# Side-chain changes in a minibinder against Immunity protein 53

The target was Immunity protein 53 from Pontibacter.

Target sequence: MVFEFYLGGYGRDNNFNIILRDKNLYISTYHSIPLPEHFKLIQTDCDNDWLYLISYLKSCRWNKRYDSEILDGTQWELKVKGNGININSYGSNSYPQEFDEFLGILNRLIKSTGYSIVK

Starting binder sequence: GRNPARARAILEQAEIVLDVAKRTGDVSSIRNHLRQHRRVMEHFFGGNPEFDAVVEAMEEGDDEALLATFERFVPVFKAKYEELAAQ

Folding the sequences together gives this model.
């Protein structure tokens, strides 16, 4: 299964990258220089928040792009392949209607890191 | 443009991540740079052959091509920045 998520942008305090590797979520952050400053790991095996997230994403149908006329601000990317999911989407200050709930679910999953990812 | 400090910062980041990738063989910082600045870079450089080659390499997941194309693109970016800064 592939799971890759990015949310960040120029001038944001934190840029977040999340990648699934061998049933572990590797969460890295950086400030302005795109070199990871911090790194955390969450095991997904038998994790109810992970299972809920995957179940939620099965019902999502996202466009390839969500663009706006804004050149700066929030940039994001979500790629999920497997378990009946096929999402490969990115956006600039524009989002699918499910995005706020997706972030809420994701933030519960990563709560132990102390991170909170916001638009 | 109106935001030369932003353009300068993006160019400086591009030079840093290129150097890191060349020294380490790891292009992940190049990917981070491109993701962080995607919309603005597409605005200024969409349709430019060197930039479009970078995007293609990134989408294909070809790390060797990404390094090579990004190395060719950075001088194009620098020339554009210098043009804008002279206005």
């Amino acid at each position: 299964m592939v799971f890759e998520f990015y949310l960040g942008g120029y001038g944001r305090d934190n840029n977040f990258n999340i990648i699934l590797r061998d049933k572990n979520l590797y969460i890295s952050t950086y400030h302005s220089i795109p070199l990871p400053e911090h790194f955390k790991l969450i095991q997904t095996d038998c994790d109810n928040d992970w299972l809920y997230l995957i179940s939620y994403l099965k019902s999502c149908r996202w466009n390839k792009r969500y663009d706006s006329e804004i050149l700066d601000g929030t940039q994001w990317e979500l790629k999920v392949k497997g378990n009946g999911i096929n999402i490969n989407s990115y956006g600039s200050n524009s989002y699918p209607q499910e995005f706020d709930e997706f972030l809420g679910i994701l933030n519960r999953l990563i709560k132990s890191t102390g991170y909170s990812i916001v638009k | 443009g109106r935001n030369p400090a932003r353009a300068r910062a993006i160019l400086e980041q591009a030079e840093i991540v290129l150097d890191v990738a060349k020294r380490t063989g790891d292009v992940s910082s190049i990917r981070n740079h491109l993701r962080q600045h995607r919309r603005v870079m597409e605005h200024f450089f969409g349709g430019n052959p060197e930039f479009d080659a970078v995007v293609e390499a990134m989408e294909e997941g070809d790390d060797e091509a990404l390094l090579a194309t990004f190395e060719r693109f950075v001088p194009v970016f620098k020339a554009k920045y210098e043009e804008l800064a002279a206005q």

All structures and binding outcomes described here were computed, and none was measured.

## Variant 1: H43Y

H43, in the binder's second helix, rested against target L71 and was changed to tyrosine. With H43Y, the prediction was that the binder might well bind the target much as before.

Tyrosine lay against the same leucine and found no further partner, which suggested that either ring could cover this nonpolar spot. The starting sequence remained the working design.

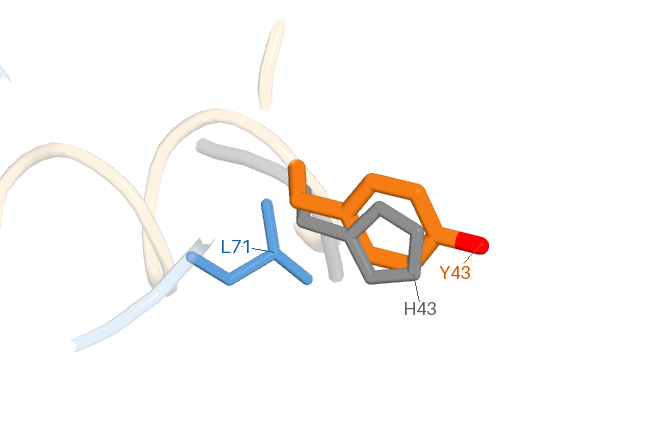
H43Y beside target L71, with the old side chain in gray, the new one in orange and the target in blue. Here and below, any dashes link polar atoms that lie close in one sampled model; a bond that most other predictions lack is treated as absent in the text.

## Variant 2: M58Y

Binder M58, in the third helix, had no consistent contact with the target. Once M58Y was introduced, the design became a tighter binder in the prediction.

The tyrosine packed against target E77 and formed a hydrogen bond with it. Unlike methionine, tyrosine has a hydroxyl that can donate to a carboxylate, and this added link probably explained the gain. M58Y entered the working design.

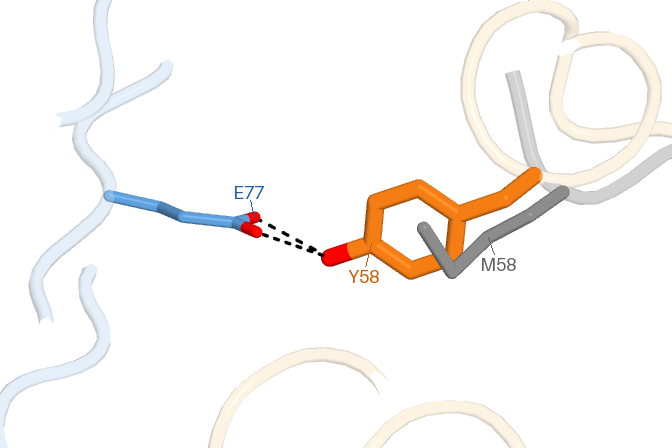
M58Y with target E77.

## Variant 3: R35S

Binder R35, in the second helix, lay against target Y6 and E77, formed a salt bridge with E77 and hydrogen-bonded to target N17. The model said that shortening it to serine greatly weakened the interface.

Serine kept only the contact with Y6, and binder Q36 lost its hydrogen bond to target Y30. Serine was probably too short to reach the polar groups on the target's strands, although this variant alone could not show which loss mattered most. R35 stayed.

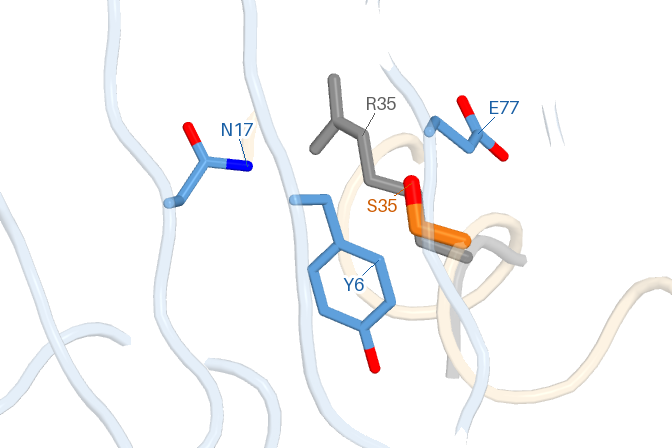
R35S with target Y6, N17 and E77.

## Variant 4: A9V

Binder A9, in the first helix, only grazed target Y10. In the A9V variant, the binder's predicted hold on the target was essentially unchanged.

Valine made fuller contact with Y10, and binder V40 settled against target L71. The extra nonpolar contact apparently added little, so the change was not carried forward.

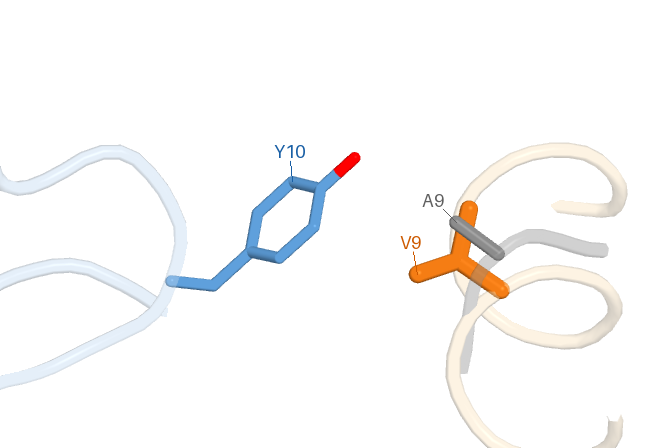
A9V with target Y10.

## Variant 5: R35K

Lysine replaced binder R35, the second-helix residue that engaged target Y6, N17 and E77. With R35K, the modelled complex seemed about as tightly bound.

Lysine preserved the Y6 contact and the hydrogen bond to N17, but no longer engaged E77. The hydrogen bonds from binder Q36 to target Y30 and from binder R38 to target Y90 also disappeared without evident cost. Comparison with serine suggested that reaching N17 mattered more than the salt bridge did. The working design kept arginine.

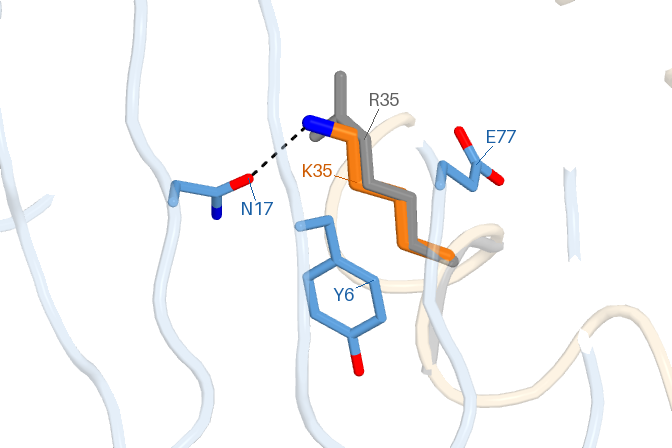
R35K with target Y6, N17 and E77.

## Variant 6: S29G

Binder S29, in the second helix, brushed target P34 and L35 and was changed to glycine. With S29G, the model indicated that the binder might well bind the target more avidly.

Glycine itself made equally little contact, but in the first helix, binder I16 now packed against target I33, and binder V17 against target L35. Glycine usually destabilizes a helix, yet here removing a side chain may have let the neighbouring helix sit closer to this hydrophobic target loop. S29G joined M58Y in the working design.

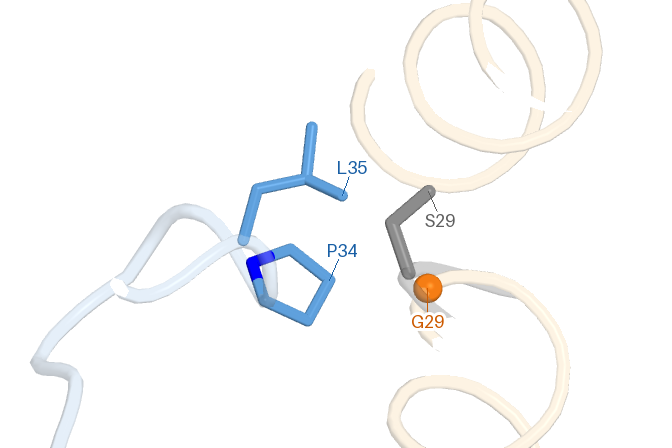
S29G with target P34 and L35.

## Variant 7: Q36F

Binder Q36, in the second helix, lay over target G9 and hydrogen-bonded to target Y30. Once Q36F was introduced, the design was predicted to be a far weaker binder.

The ring touched target G9, Y10 and N15 but could not make the hydrogen bond. Nearby, binder N32 lost its hydrogen bond to target N17, and binder R35 its salt bridge to target E77. Binder R38 traded its hydrogen bond with target Y90 for a salt bridge with E77, while binder V40 gained contact with target L71. A bulky, rigid ring probably fitted here only by disturbing its polar neighbours. Q36 was retained.

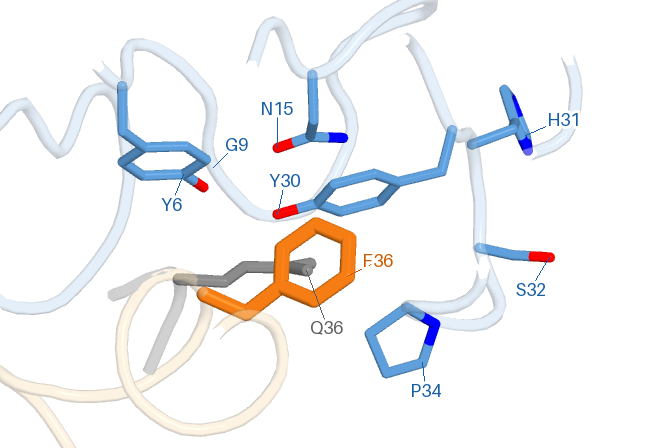
Q36F among target residues including G9, N15 and Y30.

## Variant 8: R39E

Binder R39, in the second helix, touched target L71 and S92 and sat near the like charge of target R65. The model said that reversing its charge with R39E sharply weakened the interface.

Glutamate kept the packing and formed a salt bridge with R65, but it also lay near the negative target D67. Elsewhere, binder E59 came close to target E77, and binder E42 replaced binder R38 as the hydrogen-bond partner of target Y90. Repulsion between acidic groups may have outweighed the new salt bridge, a reason to weigh all of a charge's neighbours together. The change was dropped.

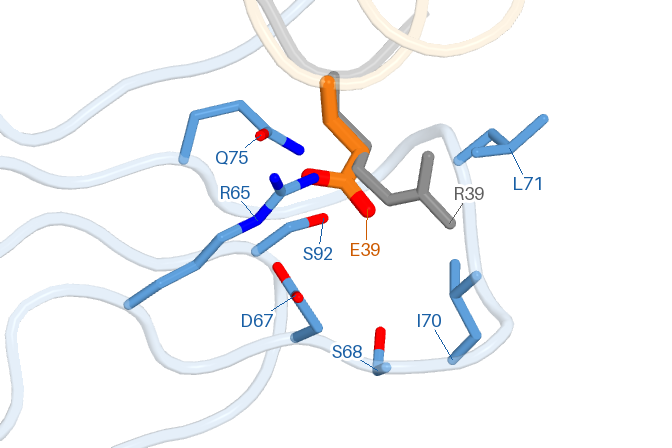
R39E among target residues including R65, D67, L71 and S92.

## Variant 9: R35Y

Binder R35, which lay against target Y6 and paired with target E77 from the second helix, was changed to tyrosine. In the R35Y variant, the binder's computed hold on the target was much weaker.

The model could not place this variant reliably, so its contacts offered no explanation. Possibly a stiff ring could not follow the path that flexible arginine and lysine took toward target N17. R35 again stayed.

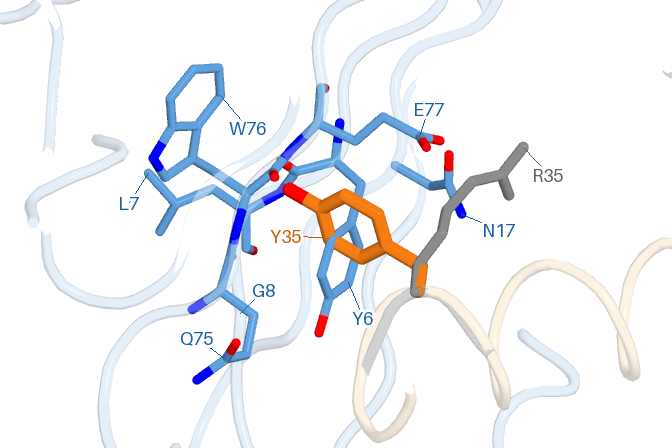
R35Y, overlaid on the working design's pose, with target residues including Y6, N17 and E77.

## Variant 10: R6E

Binder R6, in the first helix, touched target Y10 and D72 and formed a salt bridge with the latter. With R6E, the predicted complex seemed roughly as tightly bound.

Glutamate stayed against Y10 but brought a negative charge near D72. Meanwhile, binder R2 took over the salt bridge and binder A9 packed against Y10, which may have compensated. The working design retained R6.

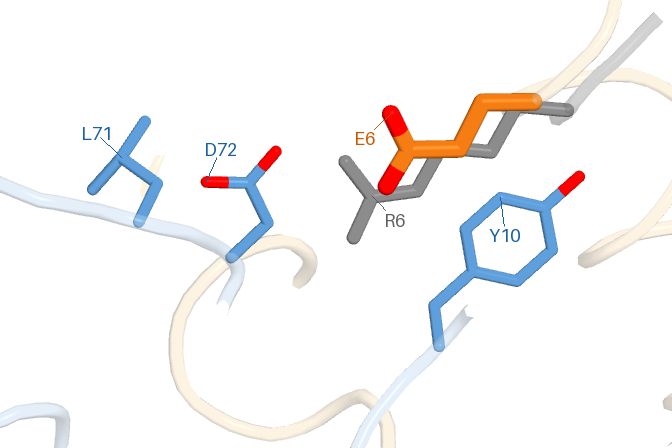
R6E with target Y10, L71 and D72.

## Variant 11: F77I

Binder F77, in the fourth helix, made no lasting contact with the target and was changed to isoleucine. With F77I, the prediction was that the binder might well bind more avidly.

Isoleucine did not engage the target either. Elsewhere, however, binder A9 packed against target Y10, binder Q36 packed against target Y30, and binder R39 formed a salt bridge with target D67. The smaller side chain may have altered how the helices fitted together and so adjusted the binding face, though the contacts did not reveal how. F77I was carried forward with M58Y and S29G.

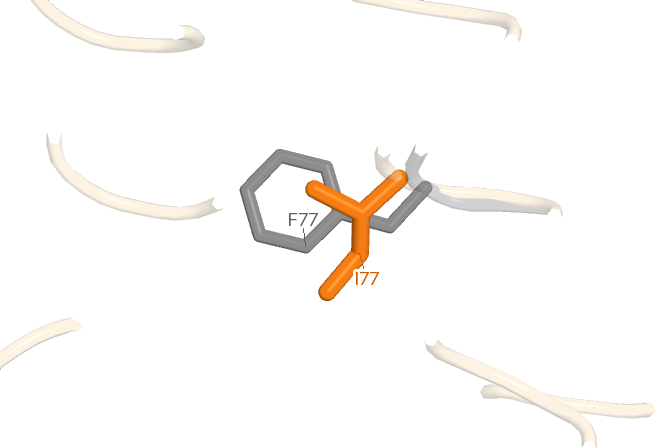
F77I in the binder, with no target residue near enough to draw.

## Variant 12: R2A

Binder R2, in the loop before the first helix, had no regular partner on the target. Once R2A was introduced, the modelled design became neither a clearly tighter nor a clearly weaker binder.

Alanine also found no partner. With binder R6 present to pair with target D72, this arginine was probably spare. The change was not adopted.

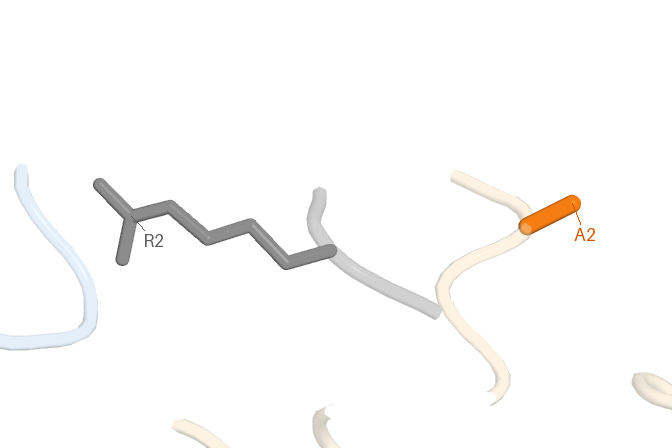
R2A, with the previous binder overlaid on the new pose and no target residue near enough to draw.

## Variant 13: Q36M

In the working design's second helix, Q36 now touched target G9, Y10 and Y30 and hydrogen-bonded to Y30. The model said Q36M left the interface about as strong as before.

Methionine gave up the hydrogen bond, kept the packing and also reached target P34. It is unbranched and flexible like glutamine, so the contrast with phenylalanine suggested that shape counted for more than polarity here. Glutamine stayed.

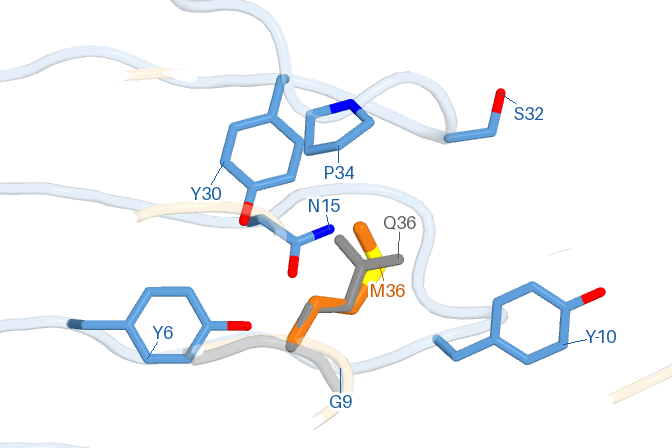
Q36M among target residues including G9, Y10, Y30 and P34.

## Variant 14: A9V

Valine again replaced binder A9 in the first helix, this time in a working design whose alanine already packed against target Y10. In this A9V variant, the binder's predicted hold was about the same.

Valine simply kept that contact. In both backgrounds, the larger side chain seemed to be tolerated without adding anything useful, and A9 remained.

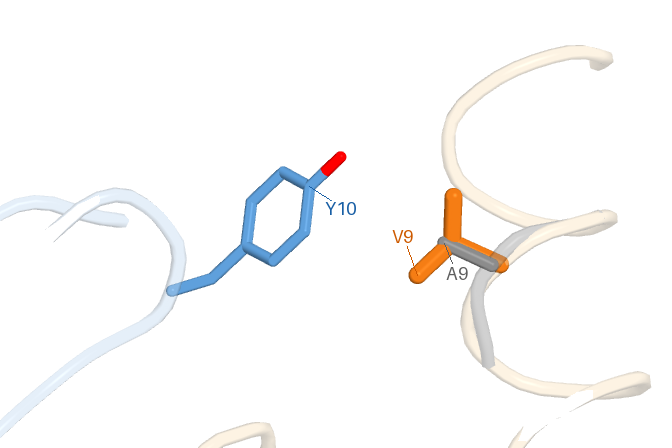
A9V in the updated working design, with target Y10.

## Variant 15: Q13E

Binder Q13, in the first helix, hydrogen-bonded to the backbone of target S32 and rested on target P34. With Q13E, the computed complex seemed about as tightly bound.

Glutamate kept the P34 contact but lost the hydrogen bond, and binder Q36 lost contact with target Y10. The bond was apparently worth little, perhaps because water could satisfy the same backbone group. The working design kept Q13.

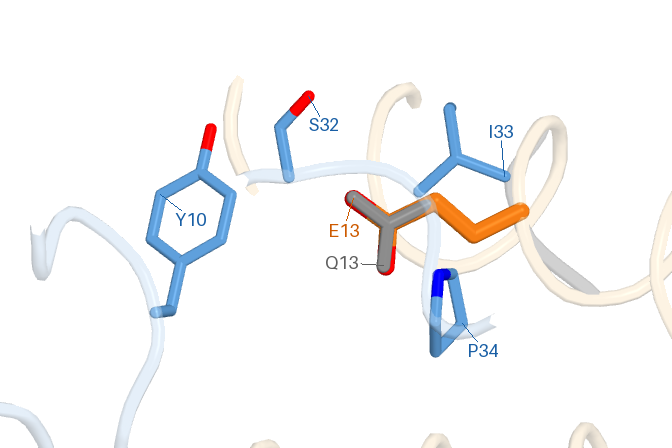
Q13E with target Y10, S32, I33 and P34.

## Variant 16: R35Q

Glutamine replaced binder R35, which touched target Y6, hydrogen-bonded to target N17 and paired with target E77 from the second helix. With R35Q, the model suggested that the binder might well bind much as before.

Glutamine kept the Y6 and N17 interactions without the salt bridge. A new bridge between binder R31 and target E4 may have offset that loss, but the result also agreed with the lysine variant in pointing to N17 as the important partner. The change was not kept.

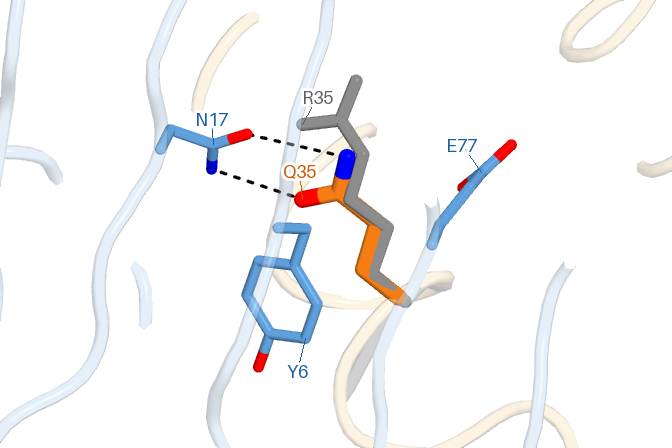
R35Q with target Y6, N17 and E77.

## The design with S29G, M58Y and F77I

The best design overall carried S29G, M58Y and F77I. It was predicted to bind far better than the starting design, and its interface was modelled with confidence.

Final binder sequence: GRNPARARAILEQAEIVLDVAKRTGDVSGIRNHLRQHRRVMEHFFGGNPEFDAVVEAYEEGDDEALLATFERFVPVIKAKYEELAAQ

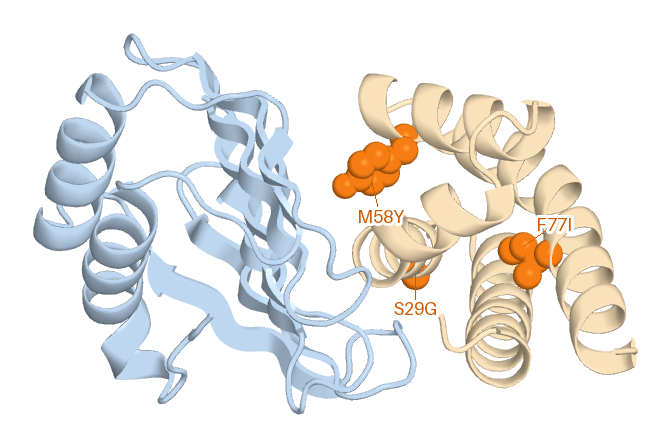
The whole final complex, with the target in pale blue, the binder in pale orange and the changes S29G, M58Y and F77I marked by orange spheres.

## What the predictions favored against this target

The predictions favored a binder whose second helix carried much of the interface. Binder position 35 did best with a long, flexible, polar side chain that could lie against target Y6 and hydrogen-bond to target N17, and arginine, lysine and glutamine all served. Binder position 36 suited flexible glutamine or methionine over target G9, Y10 and Y30. At binder position 39, near target D67, arginine was strongly preferred to glutamate. Binder N32, R38 and E42 also engaged the target's strands, but were never varied.

Around that centre, the predictions favored tyrosine at binder position 58 to hydrogen-bond with target E77. Glycine at binder position 29 seemed to help the first helix's nonpolar residues meet target I33 and L35, and isoleucine at binder position 77 probably also acted indirectly. Binder positions 2, 6, 9, 13 and 43 tolerated the substitutions tried without benefiting from them.

The changes to avoid, each predicted to weaken binding greatly, were short serine or rigid tyrosine at binder position 35, bulky phenylalanine at 36 and acidic glutamate at 39.